# A minibinder against a DUF4142 protein

The surface covered by this binder was mostly helical, with a stretch of loop at one edge. It mixed nonpolar side chains, including methionine, valine, leucine and isoleucine, with acidic and basic ones. It belonged to a DUF4142 domain-containing protein from Pseudomonadota, and the binder was a 66-residue miniprotein.

Target sequence: MKHSIRNVALSIAVFLSMASGMASAGVLNDATIFSIFDQANMADITTARIGIKKAHSKEVRELAQMVVADHEAVQHMGRELATKLGVTPLPPDNDKSVENLAKAIANLDGKNGAEFDKAYLLYEIGFHQSVIDAIKGALLPAIKDDQFKALMTKVLPGFEHHLAATKVAAKKLGIQVM

Starting binder: MTQKEFYERFDEAERRIVQGDEEVDLETLREIFANLDVPPPKEPLKRYKRGEALLFLFWYRKHAND

All structures here were modelled, so every effect on binding is a prediction, not a measurement. Each mutant was made from the running best, initially the starting binder, and compared with it. Swaps always refer to binder residues.

## 1. Arg50 to Met

With Arg50 to Met, binding was expected to stay level with the running best. Arginine had formed a salt bridge with target Asp109 but sat near the like charge of target Lys53. Methionine gave up both and packed against target Ile50. Elsewhere, binder Glu14 and Val18 gained packing while Gln19 and Glu22 lost contacts. The changes may have cancelled, and the swap was not kept.

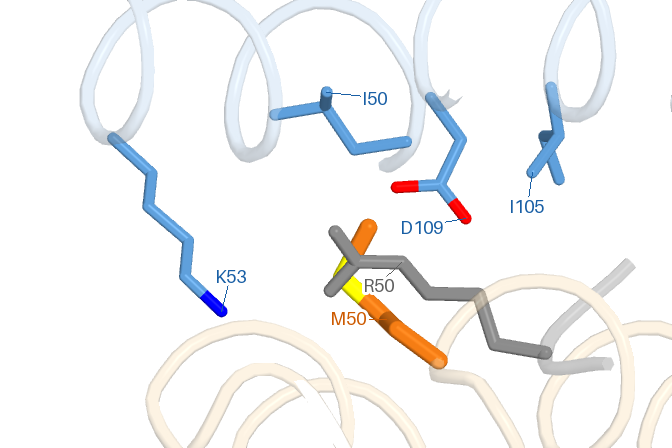
Arg50 to Met near target Ile50, Lys53, Ile105 and Asp109, with the old side chain gray, the new one orange and target residues blue. Dashes in these pictures mark polar contacts in a single prediction; the text goes by what most predictions agree on, which may be fewer bonds.

## 2. Arg15 to Glu and Gly51 to Ile

For Arg15 to Glu with Gly51 to Ile, the computed result was weaker binding. Arg15 had rested against target Arg49, and Gly51 had grazed target Ala102 and Ile105. The mutant could not be placed reliably and was dropped. Isoleucine may have crowded a tight spot, but neither swap could be blamed alone.

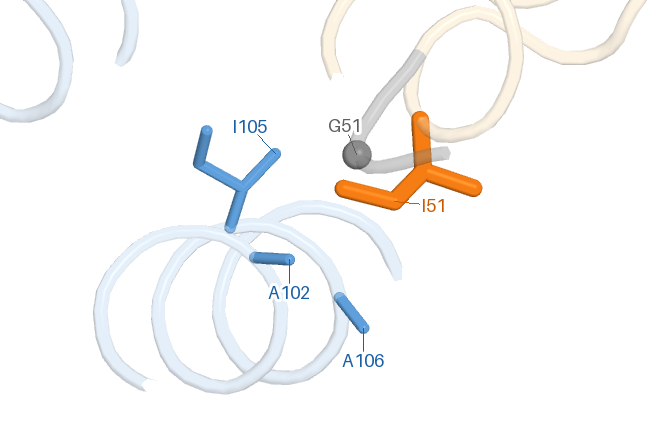
Gly51 to Ile beside target Ala102, Ile105 and Ala106.

## 3. Phe10 to Leu

Phe10 to Leu probably made a worse binder, according to the prediction. The ring, on the binder's first helix, had packed against target Met42, which leucine hardly reached. Methionine sits well against aromatic faces, and the smaller side chain apparently covered too little of it. Phe10 stayed.

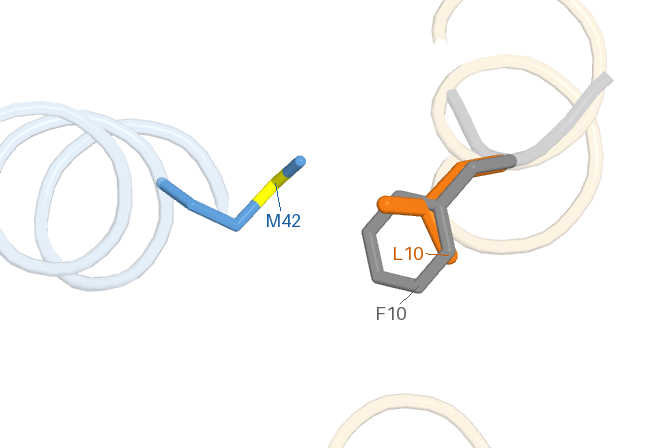
Phe10 to Leu beside target Met42.

## 4. Arg50 to Trp

Arg50 to Trp amounted to a large downgrade in predicted binding. Arginine had paired with target Asp109, whereas this mutant had no dependable pose. Since uncharged methionine had been tolerated, the rigid bulk of tryptophan was a likelier cause than the lost charge. Arg50 stayed.

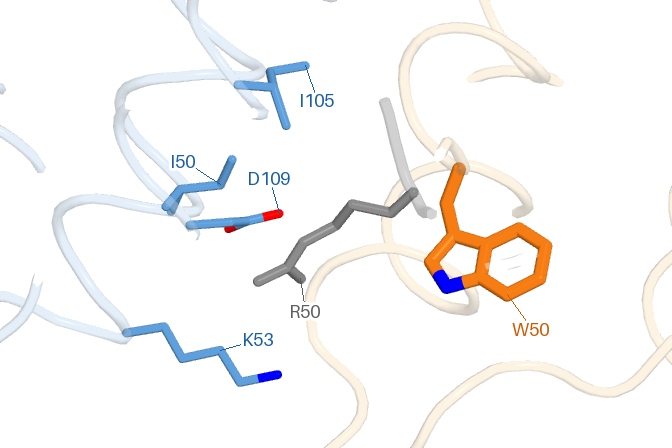
Arg50 to Trp, laid onto the earlier design's pose, near target Ile50, Lys53, Ile105 and Asp109.

## 5. Glu14 to Tyr

On the modelled evidence, Glu14 to Tyr was a loss for binding. Tyrosine kept the packing on target Met42 and the hydrogen bond to target Thr46, and added one to the Met42 backbone. However, the salt bridge to target Arg49 disappeared, and binder Arg15 and Val18 lost touch with that arginine. An acid seemed important for holding it, so Glu14 stayed.

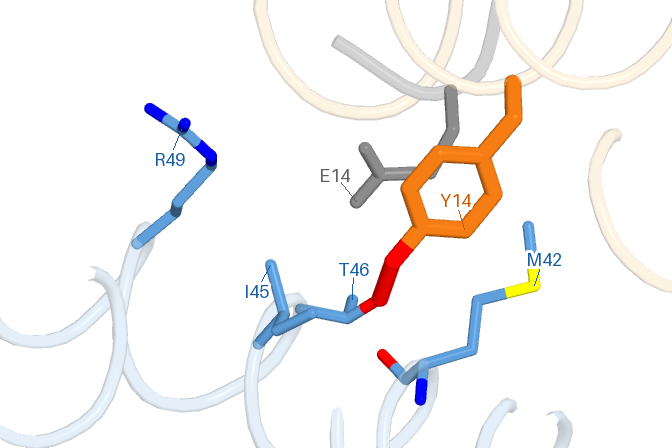
Glu14 to Tyr among target Met42, Ile45, Thr46 and Arg49.

## 6. Asn65 to Gln

Changing Asn65 to Gln left the predicted hold neither tighter nor looser. Near the binder's C-terminus, asparagine had brushed Thr88 and Pro89 of the target loop; glutamine brushed Pro89 and Pro91. Binder Arg50 also gained packing on target Asp109. Exchanging amides at this fringe seemed to matter little, and the swap was not kept.

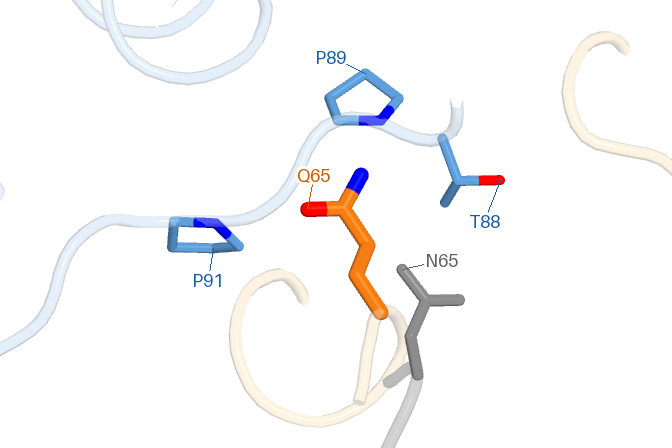
Asn65 to Gln beside target Thr88, Pro89 and Pro91.

## 7. Arg15 to Tyr

Once Arg15 became Tyr, binding was expected to match the running best. Tyrosine preserved the packing on target Arg49 and removed the pairing of like charges. That repulsion had perhaps been mild, since water screens exposed charges. The running best stood.

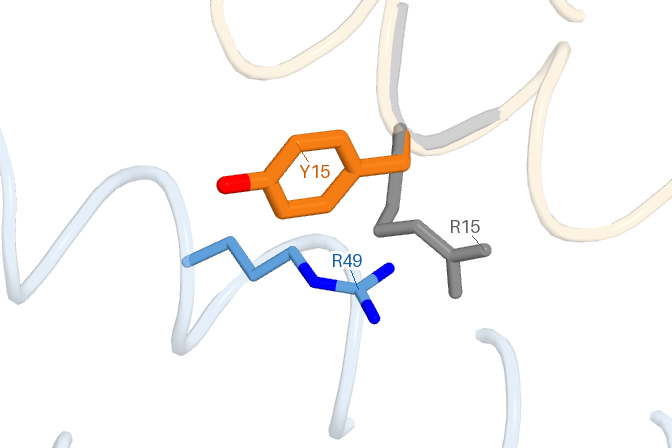
Arg15 to Tyr beside target Arg49.

## 8. Arg15 to Tyr and Arg61 to Gln

Computed binding was about the same for Arg15 to Tyr with Arg61 to Gln. Tyr15 again lay against target Arg49. Arg61, on the third helix, had made a salt bridge to target Asp38 and a hydrogen bond to target Gln39; glutamine only skimmed them. As Tyr15 alone had been neutral, those bonds appeared to add little. Neither swap was kept.

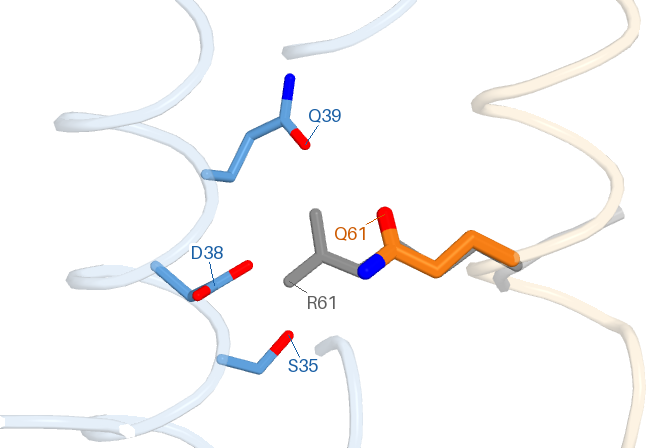
Arg61 to Gln near target Ser35, Asp38 and Gln39.

## 9. Leu55 to Tyr and Lys62 to Ala

Leu55 to Tyr with Lys62 to Ala was predicted to make a far better binder. On the third helix, leucine had packed on target Val98 and Glu99, and tyrosine extended this to Ala102. Lys62 had leaned on target Pro91, whereas alanine only grazed Pro91 and Val98. Binder Arg61 gained a hydrogen bond to the target's Ser35 backbone and packing on its Gln39. Broader coverage by the ring was a plausible cause, though this mutant could not separate the swaps. It became the running best.

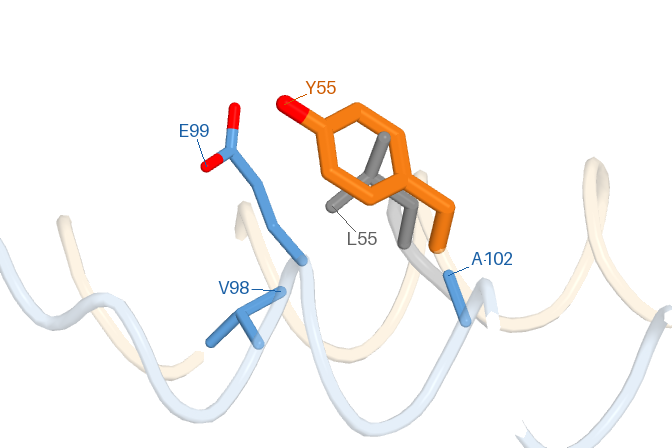
Leu55 to Tyr against target Val98, Glu99 and Ala102.

## 10. Glu22 to Pro

Glu22 to Pro counted as a large downgrade in modelled binding. From a binder loop, glutamate had formed a salt bridge with target Lys54, despite lying near target Asp109. Proline made no lasting contact. Binder Arg61 also lost its new contacts and approached the like charge of target Arg79. The missing acid, a stiffened loop or both could have been responsible. Glu22 stayed.

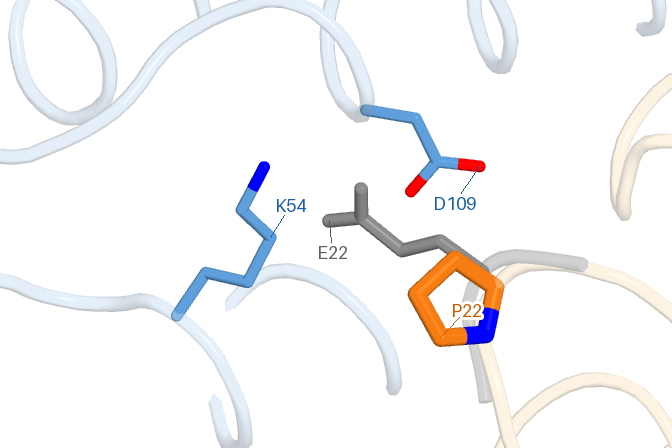
Glu22 to Pro near target Lys54 and Asp109.

## 11. Phe58 to Arg

Judged by the models, Phe58 to Arg was a heavy loss for binding. The ring had nestled against target Met42, Val98 and Leu101, and with arginine no convincing pose emerged. Burying a charge among such nonpolar side chains was probably costly. Phe58 stayed.

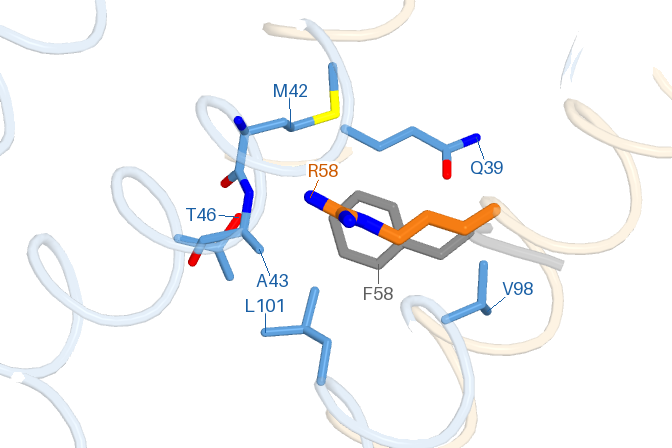
Phe58 to Arg among target Gln39, Met42, Ala43, Thr46, Val98 and Leu101.

## 12. Val18 to Ala

Changing Val18 to Ala tightened the predicted hold. Both side chains packed on target Arg49, but with alanine, binder Glu14 and Gln19 also packed there, and binder Arg50 reached target Ile50. The smaller residue, which also favors helices, may have let its neighbors settle closer. This became the running best.

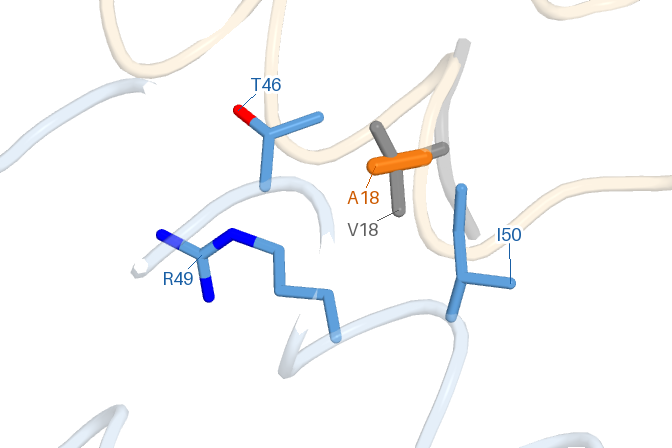
Val18 to Ala near target Thr46, Arg49 and Ile50.

## 13. Phe58 to Arg

With Phe58 to Arg in this newer background, binding was expected to fall far below the running best. The ring had by now packed on target Thr46 as well as Met42, Val98 and Leu101. Arginine again left the pose uncertain, consistent with a largely nonpolar patch that disfavored charge. The mutant was dropped.

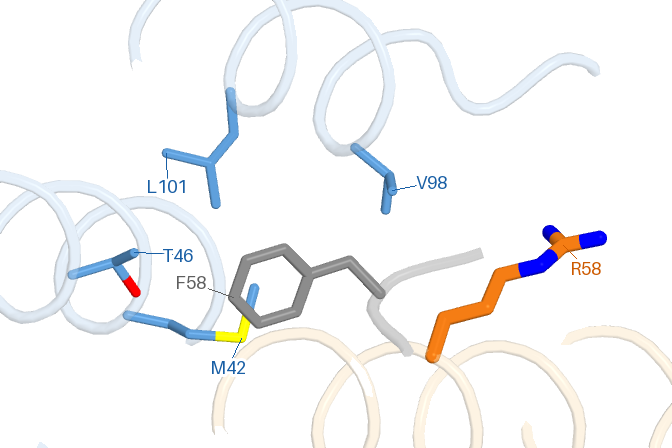
Phe58 to Arg among target Met42, Thr46, Val98 and Leu101.

## 14. Ala18 to Ser and Glu22 to Lys

Ala18 to Ser with Glu22 to Lys gave weaker computed binding. Serine still packed on target Arg49, as alanine had. Lysine lost the salt bridge to target Lys54 and made only glancing contact with target Asp109. The charge reversal was the more visible change, but serine's share remained unknown. Neither was kept.

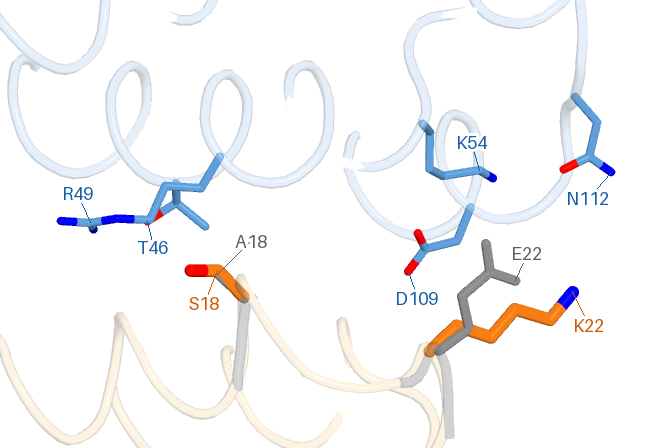
Glu22 to Lys and Ala18 to Ser near target Thr46, Arg49, Lys54, Asp109 and Asn112.

## 15. Tyr55 to Leu

Tyr55 to Leu was predicted to make a far worse binder. Leucine kept the packing on target Val98 and Ala102 but lost Glu99. Because binder Ala62 remained, this reversal isolated the tyrosine as a major contributor, probably because its ring spanned all three residues. Tyr55 stayed.

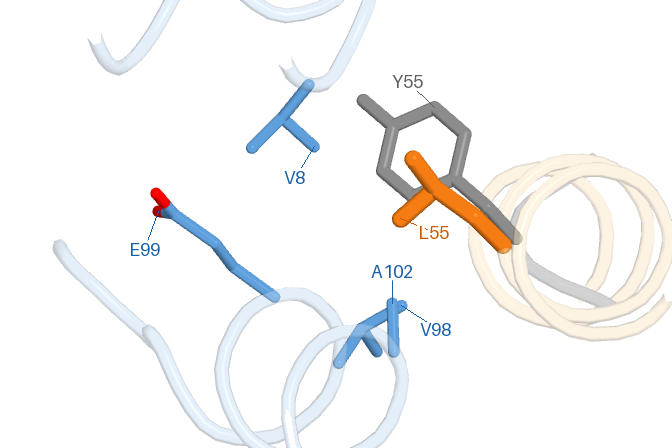
Tyr55 to Leu, with the old binder laid onto the new pose, near target Val8, Val98, Glu99 and Ala102.

## 16. Gln19 to Asn

Gln19 to Asn was an upgrade to predicted binding. At the end of the first helix, asparagine kept the backbone hydrogen bond to target Lys53 but gave up packing on target Arg49. Binder Gly20 lost its own bond to that lysine, and binder Arg50 no longer sat near its charge. Reduced repulsion may have helped, though the contacts did not clearly explain the gain. This became the running best.

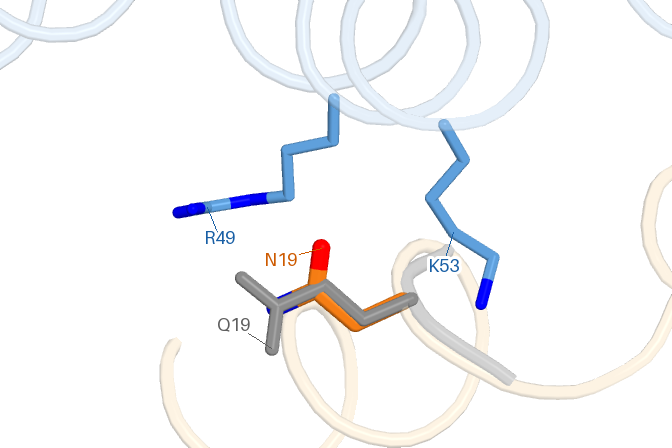
Gln19 to Asn near target Arg49 and Lys53.

## 17. Asn65 to Gly

As modelled, Asn65 to Gly was a loss for binding. Asparagine had lightly touched target Leu90 and Pro91, while glycine held no stable contact. Binder Arg61 also lost its contacts with target Ser35 and Gln39. Since glutamine had been tolerated, glycine's flexibility may have loosened this end of the binder. Asn65 stayed.

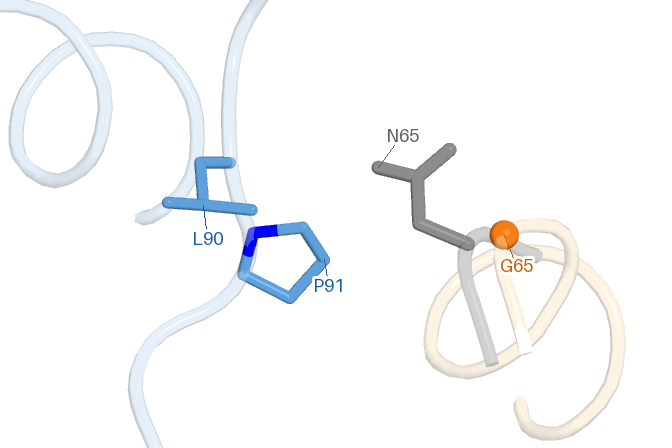
Asn65 to Gly near target Leu90 and Pro91.

## 18. Tyr7 to Phe and Leu54 to Ala

Changing Tyr7 to Phe and Leu54 to Ala made the predicted hold far looser. Tyr7 had packed on target Arg79, and Leu54 on target Thr46 and Ile105. The mutant had no trustworthy pose and was dropped. Shortening leucine could have left a cavity, but the missing tyrosine hydroxyl could also have mattered.

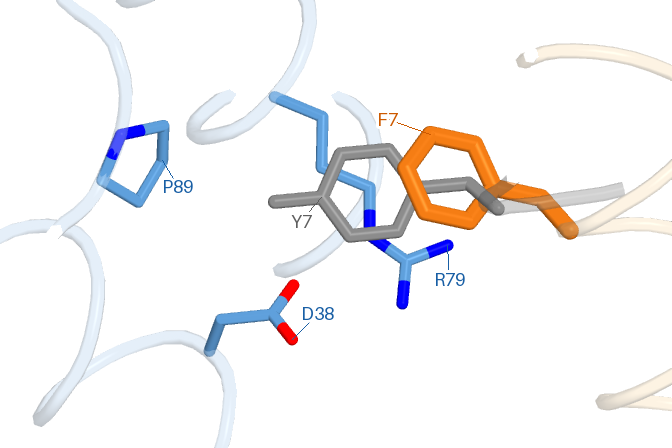
Tyr7 to Phe, laid onto the earlier design's pose, near target Asp38, Arg79 and Pro89.

## What the target wants

The best design was mutant 16, carrying Val18 to Ala, Gln19 to Asn, Leu55 to Tyr and Lys62 to Ala. Its interface was modelled with confidence, and its predicted binding was far better than the starting binder's.

Final binder: MTQKEFYERFDEAERRIANGDEEVDLETLREIFANLDVPPPKEPLKRYKRGEALYFLFWYRAHAND

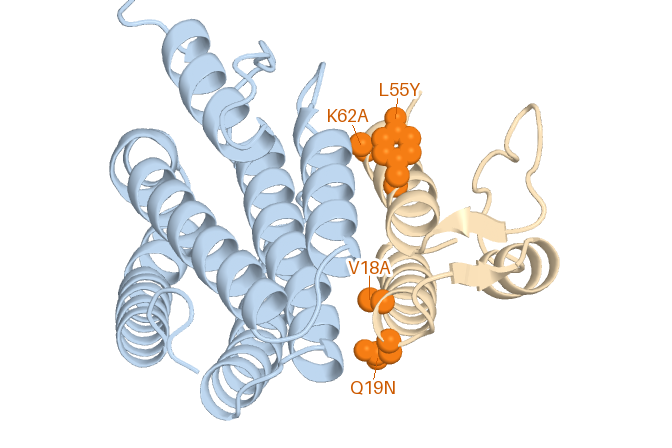
The final complex, with the target pale blue, the binder pale orange and side chains that differ from the start as orange spheres.

The predictions favored aromatic rings at three binder positions: Phe10 on target Met42, Phe58 on the patch of target Met42, Thr46, Val98 and Leu101, and Tyr55 across target Val98, Glu99 and Ala102. They favored acids at binder positions 14 and 22, facing target Arg49 and Lys54, along with a small alanine at 18 and asparagine at 19. Binder Tyr7 and Leu54 were best left in place, though they were only changed together. Binder Asp11 paired with target Arg79 but went untested.

There was more latitude at binder positions 15, 50 and 61, where each arginine could give way to an uncharged residue with little predicted effect. The models argued against arginine at 58, leucine at 10 or 55, bulky rings at 14 or 50, proline at 22 and glycine at 65.